Researcher: This site on peptide methionine sulfoxide reductase MsrB mixes aromatic rings, cysteines and charged side chains across strands and loops. A nanobody has to cover the greasy parts without stranding the polar groups it buries.

The target sequence is: MTAKDSKSEDEWKQKLTKEQYHVLRLKGTERPFSGKYWNNREKGLYYCAGCGAPLFDSNAQFESGCGWPSFSAPISDKDVDMQSDLSLGMKREEVLCNKCGSHLGHVFDDGPKLTGLRYCINSISLDFKPEV

The starting nanobody is: QVQLAESGGGLVQAGGSLRLSCAASGRTSSLYSMGWFRQAPGKERDFVAGIAIGSGNTYYADSVKGRFTITRDNYKNTLYLQMDSLKPEDTAVYYCKGELLVGGYAPPYSVWGQGTLVTVSS

This is the structural model for those sequences.
Amino acid sequence: MTAKDSKSEDEWKQKLTKEQYHVLRLKGTERPFSGKYWNNREKGLYYCAGCGAPLFDSNAQFESGCGWPSFSAPISDKDVDMQSDLSLGMKREEVLCNKCGSHLGHVFDDGPKLTGLRYCINSISLDFKPEV
Amino acid sequence: QVQLAESGGGLVQAGGSLRLSCAASGRTSSLYSMGWFRQAPGKERDFVAGIAIGSGNTYYADSVKGRFTITRDNYKNTLYLQMDSLKPEDTAVYYCKGELLVGGYAPPYSVWGQGTLVTVSS
């Protein structure tokens, strides 16, 4: 999927809370251990808080110890985009929602062996729907 | 920069106890989290226990709840893991991990200790 949600930033500001806008559109990061999901153990799916696209499955979630929800993979590689982020004087791979372009977090190559990846995602970028 | 050094590993019989230590040195004021991980031969490095610096909140892997206790001495910058009721499946190299903030962004660079071997005989 190559198309992005076409909302203007003014439309995003009206849709999102100030905290959501700061993270999803302005690429902010929530404080460690402050979000809703870093310690969530429920089974279910995580959706993009901006556009509602499915992004992560709790089955891919693991304890990283870093203070943010961490995943070994998205539900599908097509659900996220990655791009280089050179802020802070180091190279990181930013993770974006493929559908709406919202900032989710970063991915690192120090994850579990099945994928080798750790998707370190802001809780405020996600909306969790538990399985029944 | 931060350096971590573990100690306290060794051989112990099942049902016994050990206390691991992890001394942090260097620019330790940047640490916001510390924890213990372990790696058995042929397996992935697994989370054991963690502590959020500041709040002091602790959290544990289900496999060790009730048996292991993580604590930290803020004055000595030393992390401890008290391991009680040890089982043969606890045999692993135990690693201390520290998390550092860089410019307020996360996750930044993690630091690891060298590891200390714990062997639990049946």

Modeller: Every structure and outcome here is computed, so each verdict reflects a predicted interface and no assay. Numbering is sequential along each chain, with no antibody scheme. Each trial is compared with the template, the best design so far. The starting template has no dependable pose on the target.

Researcher: What does A106S do in the binder's CDR3?

Modeller: It comes out behind in the prediction. Serine adds a hydroxyl to a small side chain, but neither version docks convincingly, so contacts cannot explain the difference.

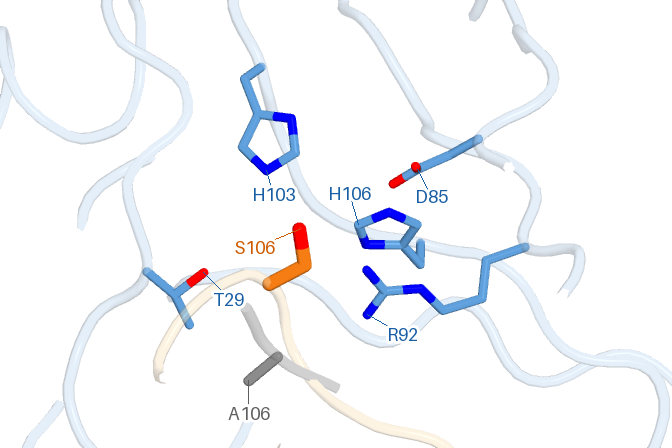
A106S near target Thr29, Arg92 and His106, with the old binder laid onto the new pose; old side chains are gray, new ones orange and target residues blue. These views use one predicted model apiece and draw its polar contacts as dashes; only those that persist from model to model count as bonds in the text.

Researcher: And S33L, in CDR1?

Modeller: That swap is predicted to be damaging. A small polar residue becomes a larger, greasy one, and the binder's placement stays uncertain.

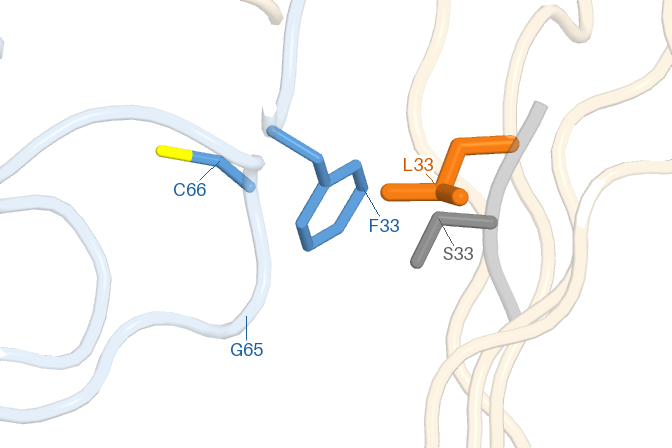
S33L with target Phe33, Gly65 and Cys66.

Researcher: How does Y105D fare in CDR3?

Modeller: The variant is less likely to bind, by the model. It trades an aromatic ring for a short acid, with no reliable pose to show why that hurts.

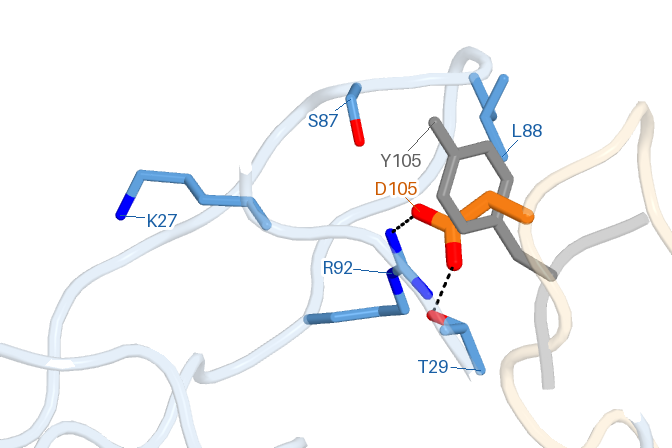
Y105D with target Thr29, Leu88 and Arg92.

Researcher: What about S33E+L101N, across CDR1 and CDR3?

Modeller: The pair comes out behind in the prediction. It adds a charge and replaces a hydrophobic side chain with an amide. The pose remains unsettled, and neither swap can be singled out, so the starting design is still the template.

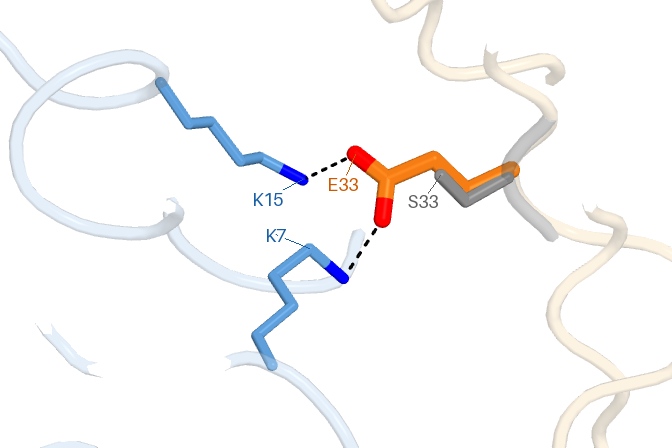
S33E with target Lys7 and Lys15, the old binder laid onto the new pose.

Researcher: What happens with P107G+Y109W, both in CDR3?

Modeller: This is predicted to be strongly advantageous, and both swaps enter the template. A defined pose appears, in which the backbone of binder Gly107 hydrogen-bonds to target Arg118 and binder Trp109 rests against target Met90. Glycine may allow a loop shape that proline forbids, while a broad indole suits methionine's flexible, sulfur-bearing side chain. The swaps arrive together, so neither gets sole credit.

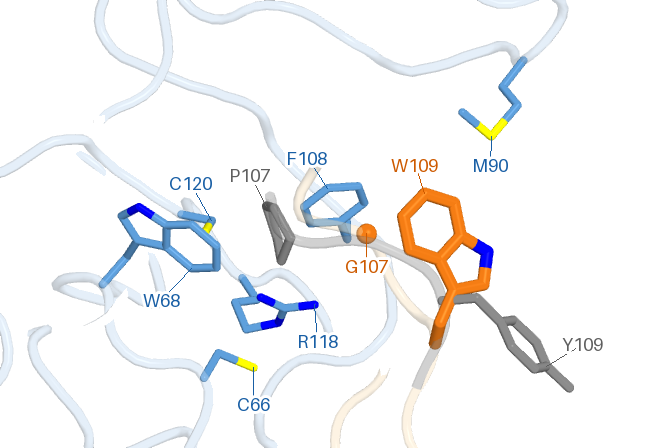
P107G+Y109W with target Met90, Phe108 and Arg118.

Researcher: What does A106H do in that CDR3?

Modeller: It falls far behind in the prediction and is dropped. Binder Ala106 touches target Trp68 and makes a backbone hydrogen bond to target Arg92. Histidine keeps both and also reaches target Thr29, Phe108 and Cys120, while binder Trp109 gains target Leu88 and Arg92. However, binder Tyr105 loses target Arg92, and binder Tyr59 loses target Glu63. The ring may be fitting at its neighbours' expense.

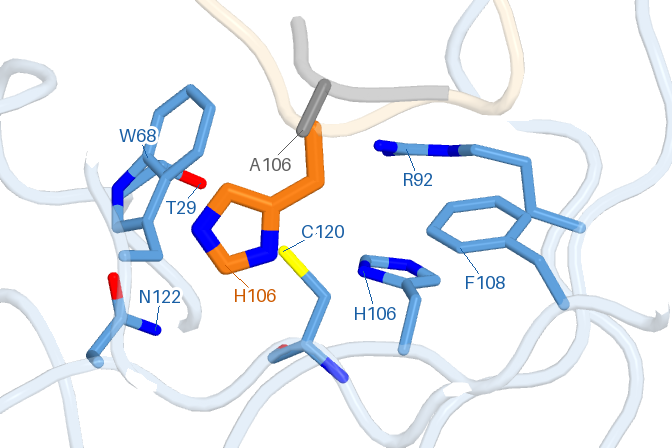
A106H with target Thr29, Trp68, Arg92, Phe108 and Cys120.

Researcher: And Y59H, over in CDR2?

Modeller: The model makes it less likely to bind. Binder Tyr59 lies against target Phe33, Trp38 and Glu63. Histidine keeps the two aromatic partners but loses the glutamate, suggesting that the smaller ring cannot span the patch.

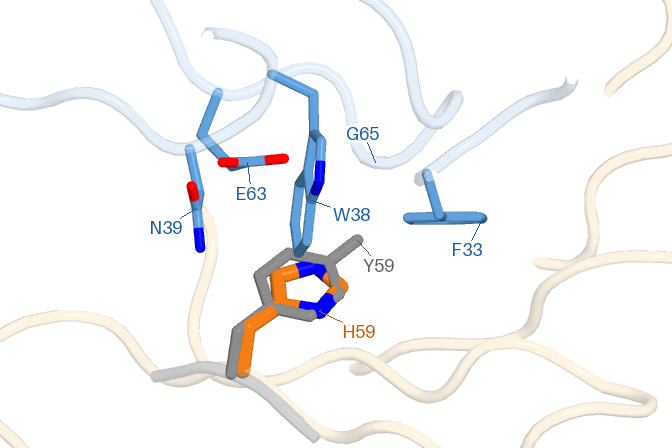
Y59H with target Phe33, Trp38 and Glu63.

Researcher: What comes of E99S in CDR3?

Modeller: It is predicted to be severely damaging. Binder Glu99 contacts target Cys66, and with serine the whole pose becomes uncertain. That contact alone hardly explains so large an effect; the glutamate may also support the loop's shape.

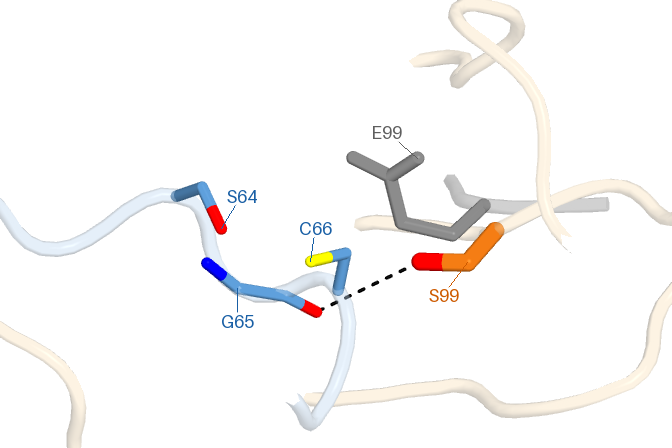
E99S with target Ser64, Gly65 and Cys66.

Researcher: How about Y32F+Y105S, in CDR1 and CDR3?

Modeller: Together they come out far behind in the prediction. In the template, binder Tyr32 nestles against target Pro32, Phe33, Cys66 and Trp68 and hydrogen-bonds to the Cys66 backbone. Binder Tyr105 leans on target Leu88 and Arg92. The variant gives up a hydroxyl at one position and a ring at the other, and has no dependable pose. This trial alone cannot divide the blame.

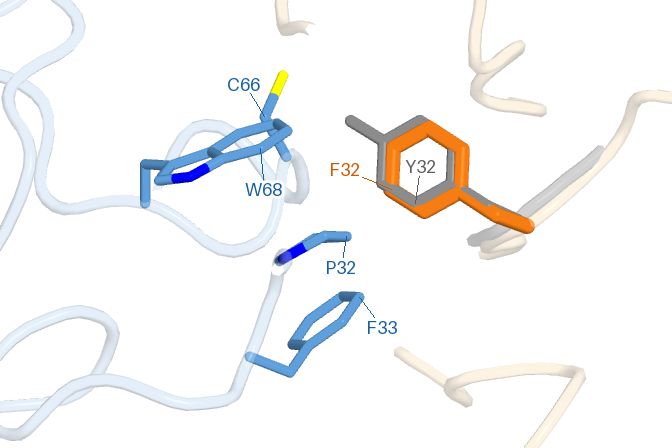
Y32F with target Pro32, Phe33, Cys66 and Trp68.

Researcher: And Y32L+S33D, side by side in CDR1?

Modeller: That variant is much less likely to bind, by the model, and it no longer docks convincingly. Binder Ser33 normally touches target Phe33 and hydrogen-bonds to the backbone of target Gly65. Aspartate could bring an unwelcome charge to that spot, while leucine lacks both the ring and the hydroxyl of binder Tyr32. Either swap might be responsible.

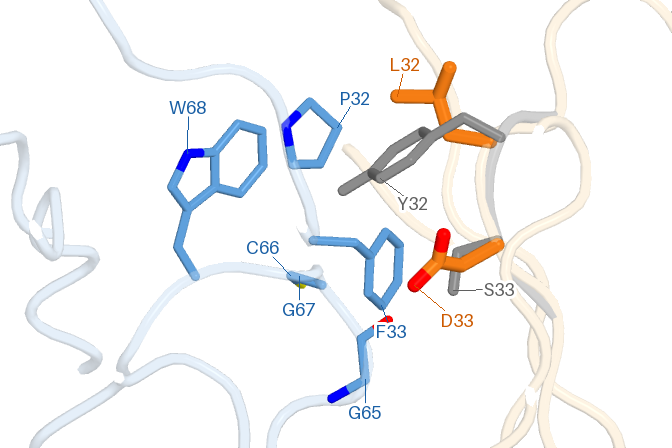
Y32L+S33D with target Pro32, Phe33, Gly65 and Cys66, the variant laid onto the earlier design's pose.

Researcher: What does Y105S do by itself?

Modeller: It is predicted to be advantageous and joins the template. Binder Ser105 exchanges tyrosine's packing on target Leu88 and Arg92 for hydrogen bonds to target Thr29 and Arg92. Binder Ala106 now reaches target Phe108 and Cys120, and framework Asp62 forms a salt bridge with target Arg41. A small hydroxyl side chain seems to let the loop sit closer. This also points to Y32F as the likely problem in the earlier pair.

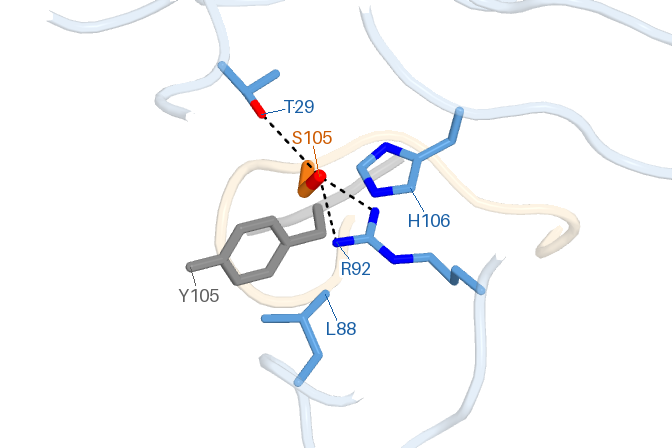
Y105S with target Thr29, Leu88 and Arg92.

Researcher: And A106H on this template?

Modeller: Here it comes out ahead in the prediction and is carried forward. Histidine preserves alanine's packing on target Trp68, Phe108 and Cys120 and its backbone bond to target Arg92. It adds contacts with target Thr29, Gly105 and His106, plus hydrogen bonds to target His106 and Asn122. Binder Glu99 also gains target Gly65.

The only sequence difference from the earlier attempt is serine in place of tyrosine at binder position 105. The smaller neighbour plausibly lets the imidazole settle where it can both pack and hydrogen-bond.

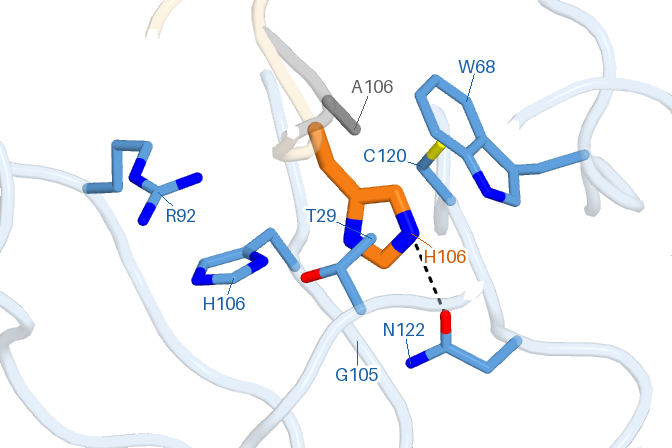
A106H with target Thr29, Trp68, Arg92, His106, Cys120 and Asn122.

Researcher: What is the effect of Y59G in CDR2?

Modeller: The prediction puts it behind. Glycine keeps no steady hold on the target, giving up tyrosine's contacts with Phe33, Trp38 and Glu63 there. Binder Lys65 also ends up near target Arg41, bringing two positive charges together. As with histidine, a smaller residue appears to leave this patch poorly covered.

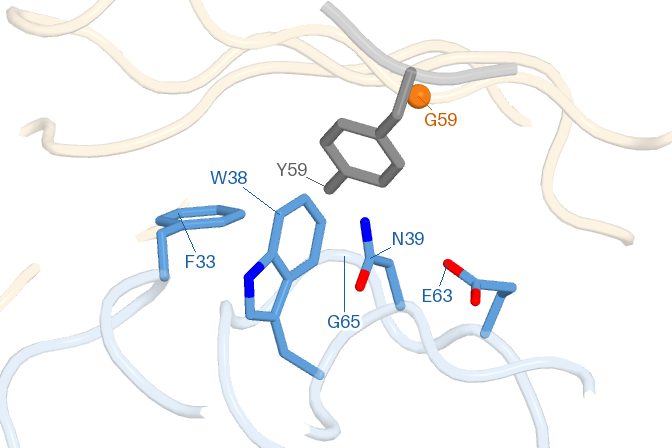
Y59G with target Phe33, Trp38 and Glu63.

Researcher: And G103A, in CDR3?

Modeller: It is predicted to be highly damaging, and the pose becomes unreliable. Binder Gly103 only grazes target Leu88, so its contacts do not account for this. The loop may need a backbone conformation that is difficult for anything but glycine.

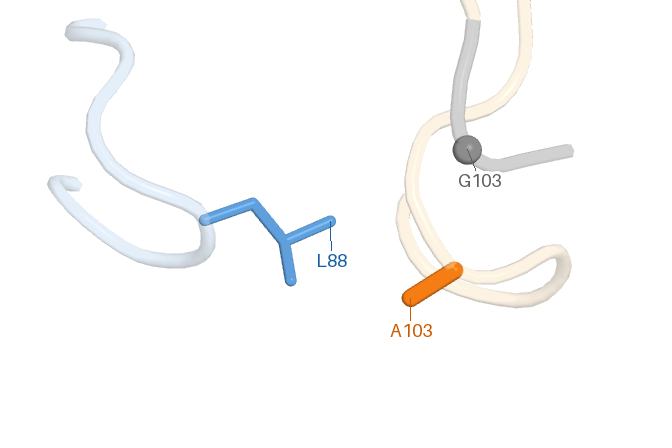
G103A with target Leu88.

Researcher: How does G107E turn out, further along CDR3?

Modeller: By the model, it is far less likely to bind. Binder Gly107 bonds to target Arg118 through its backbone, and with glutamate no dependable pose remains. An acid might seem a natural partner for arginine, but this position may have no room for a side chain.

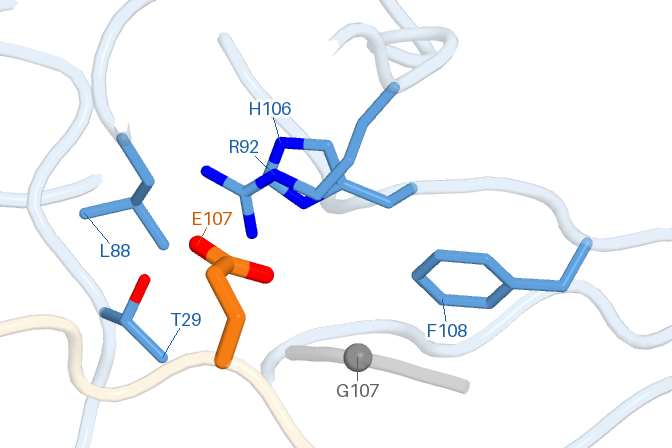
G107E with target Arg92, His106 and Phe108, the variant laid onto the earlier design's pose.

Researcher: What about Y32I+S33F in CDR1?

Modeller: They come out well behind in the prediction, by a large margin. Binder Ile32 keeps only target Pro32, losing target Phe33 and Cys66. Binder Phe33 touches target Phe33 and Gly65. Both CDR1 hydrogen bonds to the target backbone disappear, and binder Glu99 loses target Gly65. Hydrophobic contact seems a poor substitute for those bonds, though the two swaps cannot be separated.

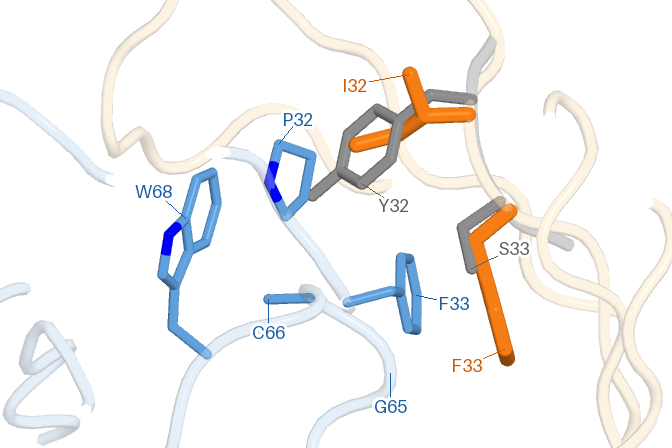
Y32I+S33F with target Pro32, Phe33, Gly65 and Cys66.

Researcher: And G107H in CDR3?

Modeller: That swap is predicted to be very damaging. Binder His107 packs against target Arg92 and His106 and hydrogen-bonds to the latter, but the backbone bond to target Arg118 is gone. Binder His106 loses its bond to target Asn122, binder Glu99 leaves target Gly65, and binder Lys65 approaches the like charge of target Arg41. Taken with the glutamate result, this suggests that bulk here displaces the loop.

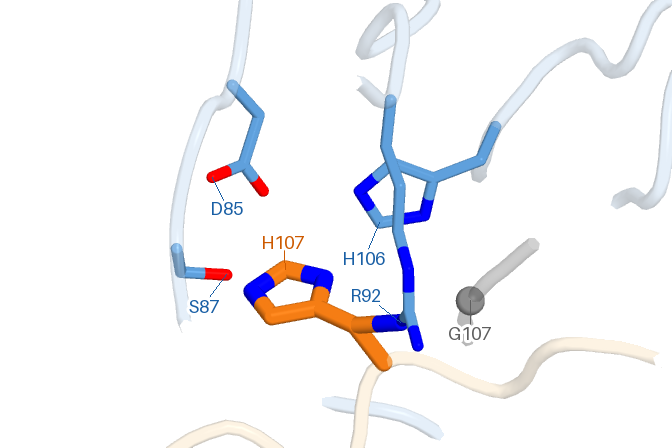
G107H with target Arg92 and His106, the old binder laid onto the new pose.

Researcher: Which design is best overall?

Modeller: The template carrying Y105S+A106H+P107G+Y109W. It comes out far ahead of the start, with a confidently predicted interface.

Its sequence is: QVQLAESGGGLVQAGGSLRLSCAASGRTSSLYSMGWFRQAPGKERDFVAGIAIGSGNTYYADSVKGRFTITRDNYKNTLYLQMDSLKPEDTAVYYCKGELLVGGSHGPWSVWGQGTLVTVSS

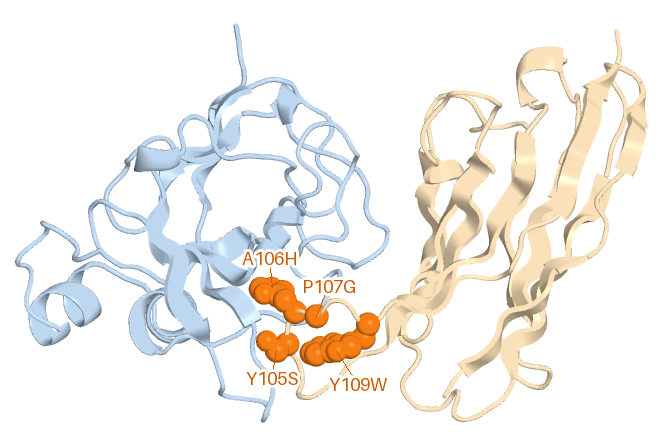
The whole final complex, with the target pale blue, the binder pale orange and side chains that differ from the start as orange spheres.

Researcher: So what does this target want from a binder?

Modeller: The predictions favor a closely fitting CDR3. Small, polar Ser105 bonds to target Thr29 and Arg92. With that neighbour, binder His106 can pack among target Trp68, Phe108 and Cys120 while bonding to target His106 and Asn122. Binder Gly107 offers its backbone to target Arg118, and Trp109 covers target Met90, although its separate contribution is untested. Binder Gly103 and Glu99 are worth keeping despite their modest contacts.

In CDR1, the predictions favor Tyr32 and Ser33, whose hydroxyls can meet the backbone of target Cys66 and Gly65. In CDR2, they favor a large aromatic, Tyr59, across target Phe33, Trp38 and Glu63. Framework Asp62 supplies an opposite charge for target Arg41.

They disfavor adding side chains at binder positions 103 and 107, shrinking 59 or 99, stripping the CDR1 hydroxyls, and placing histidine at 106 beside tyrosine at 105. Extra contacts appear useful only when the surrounding packing and hydrogen bonds survive.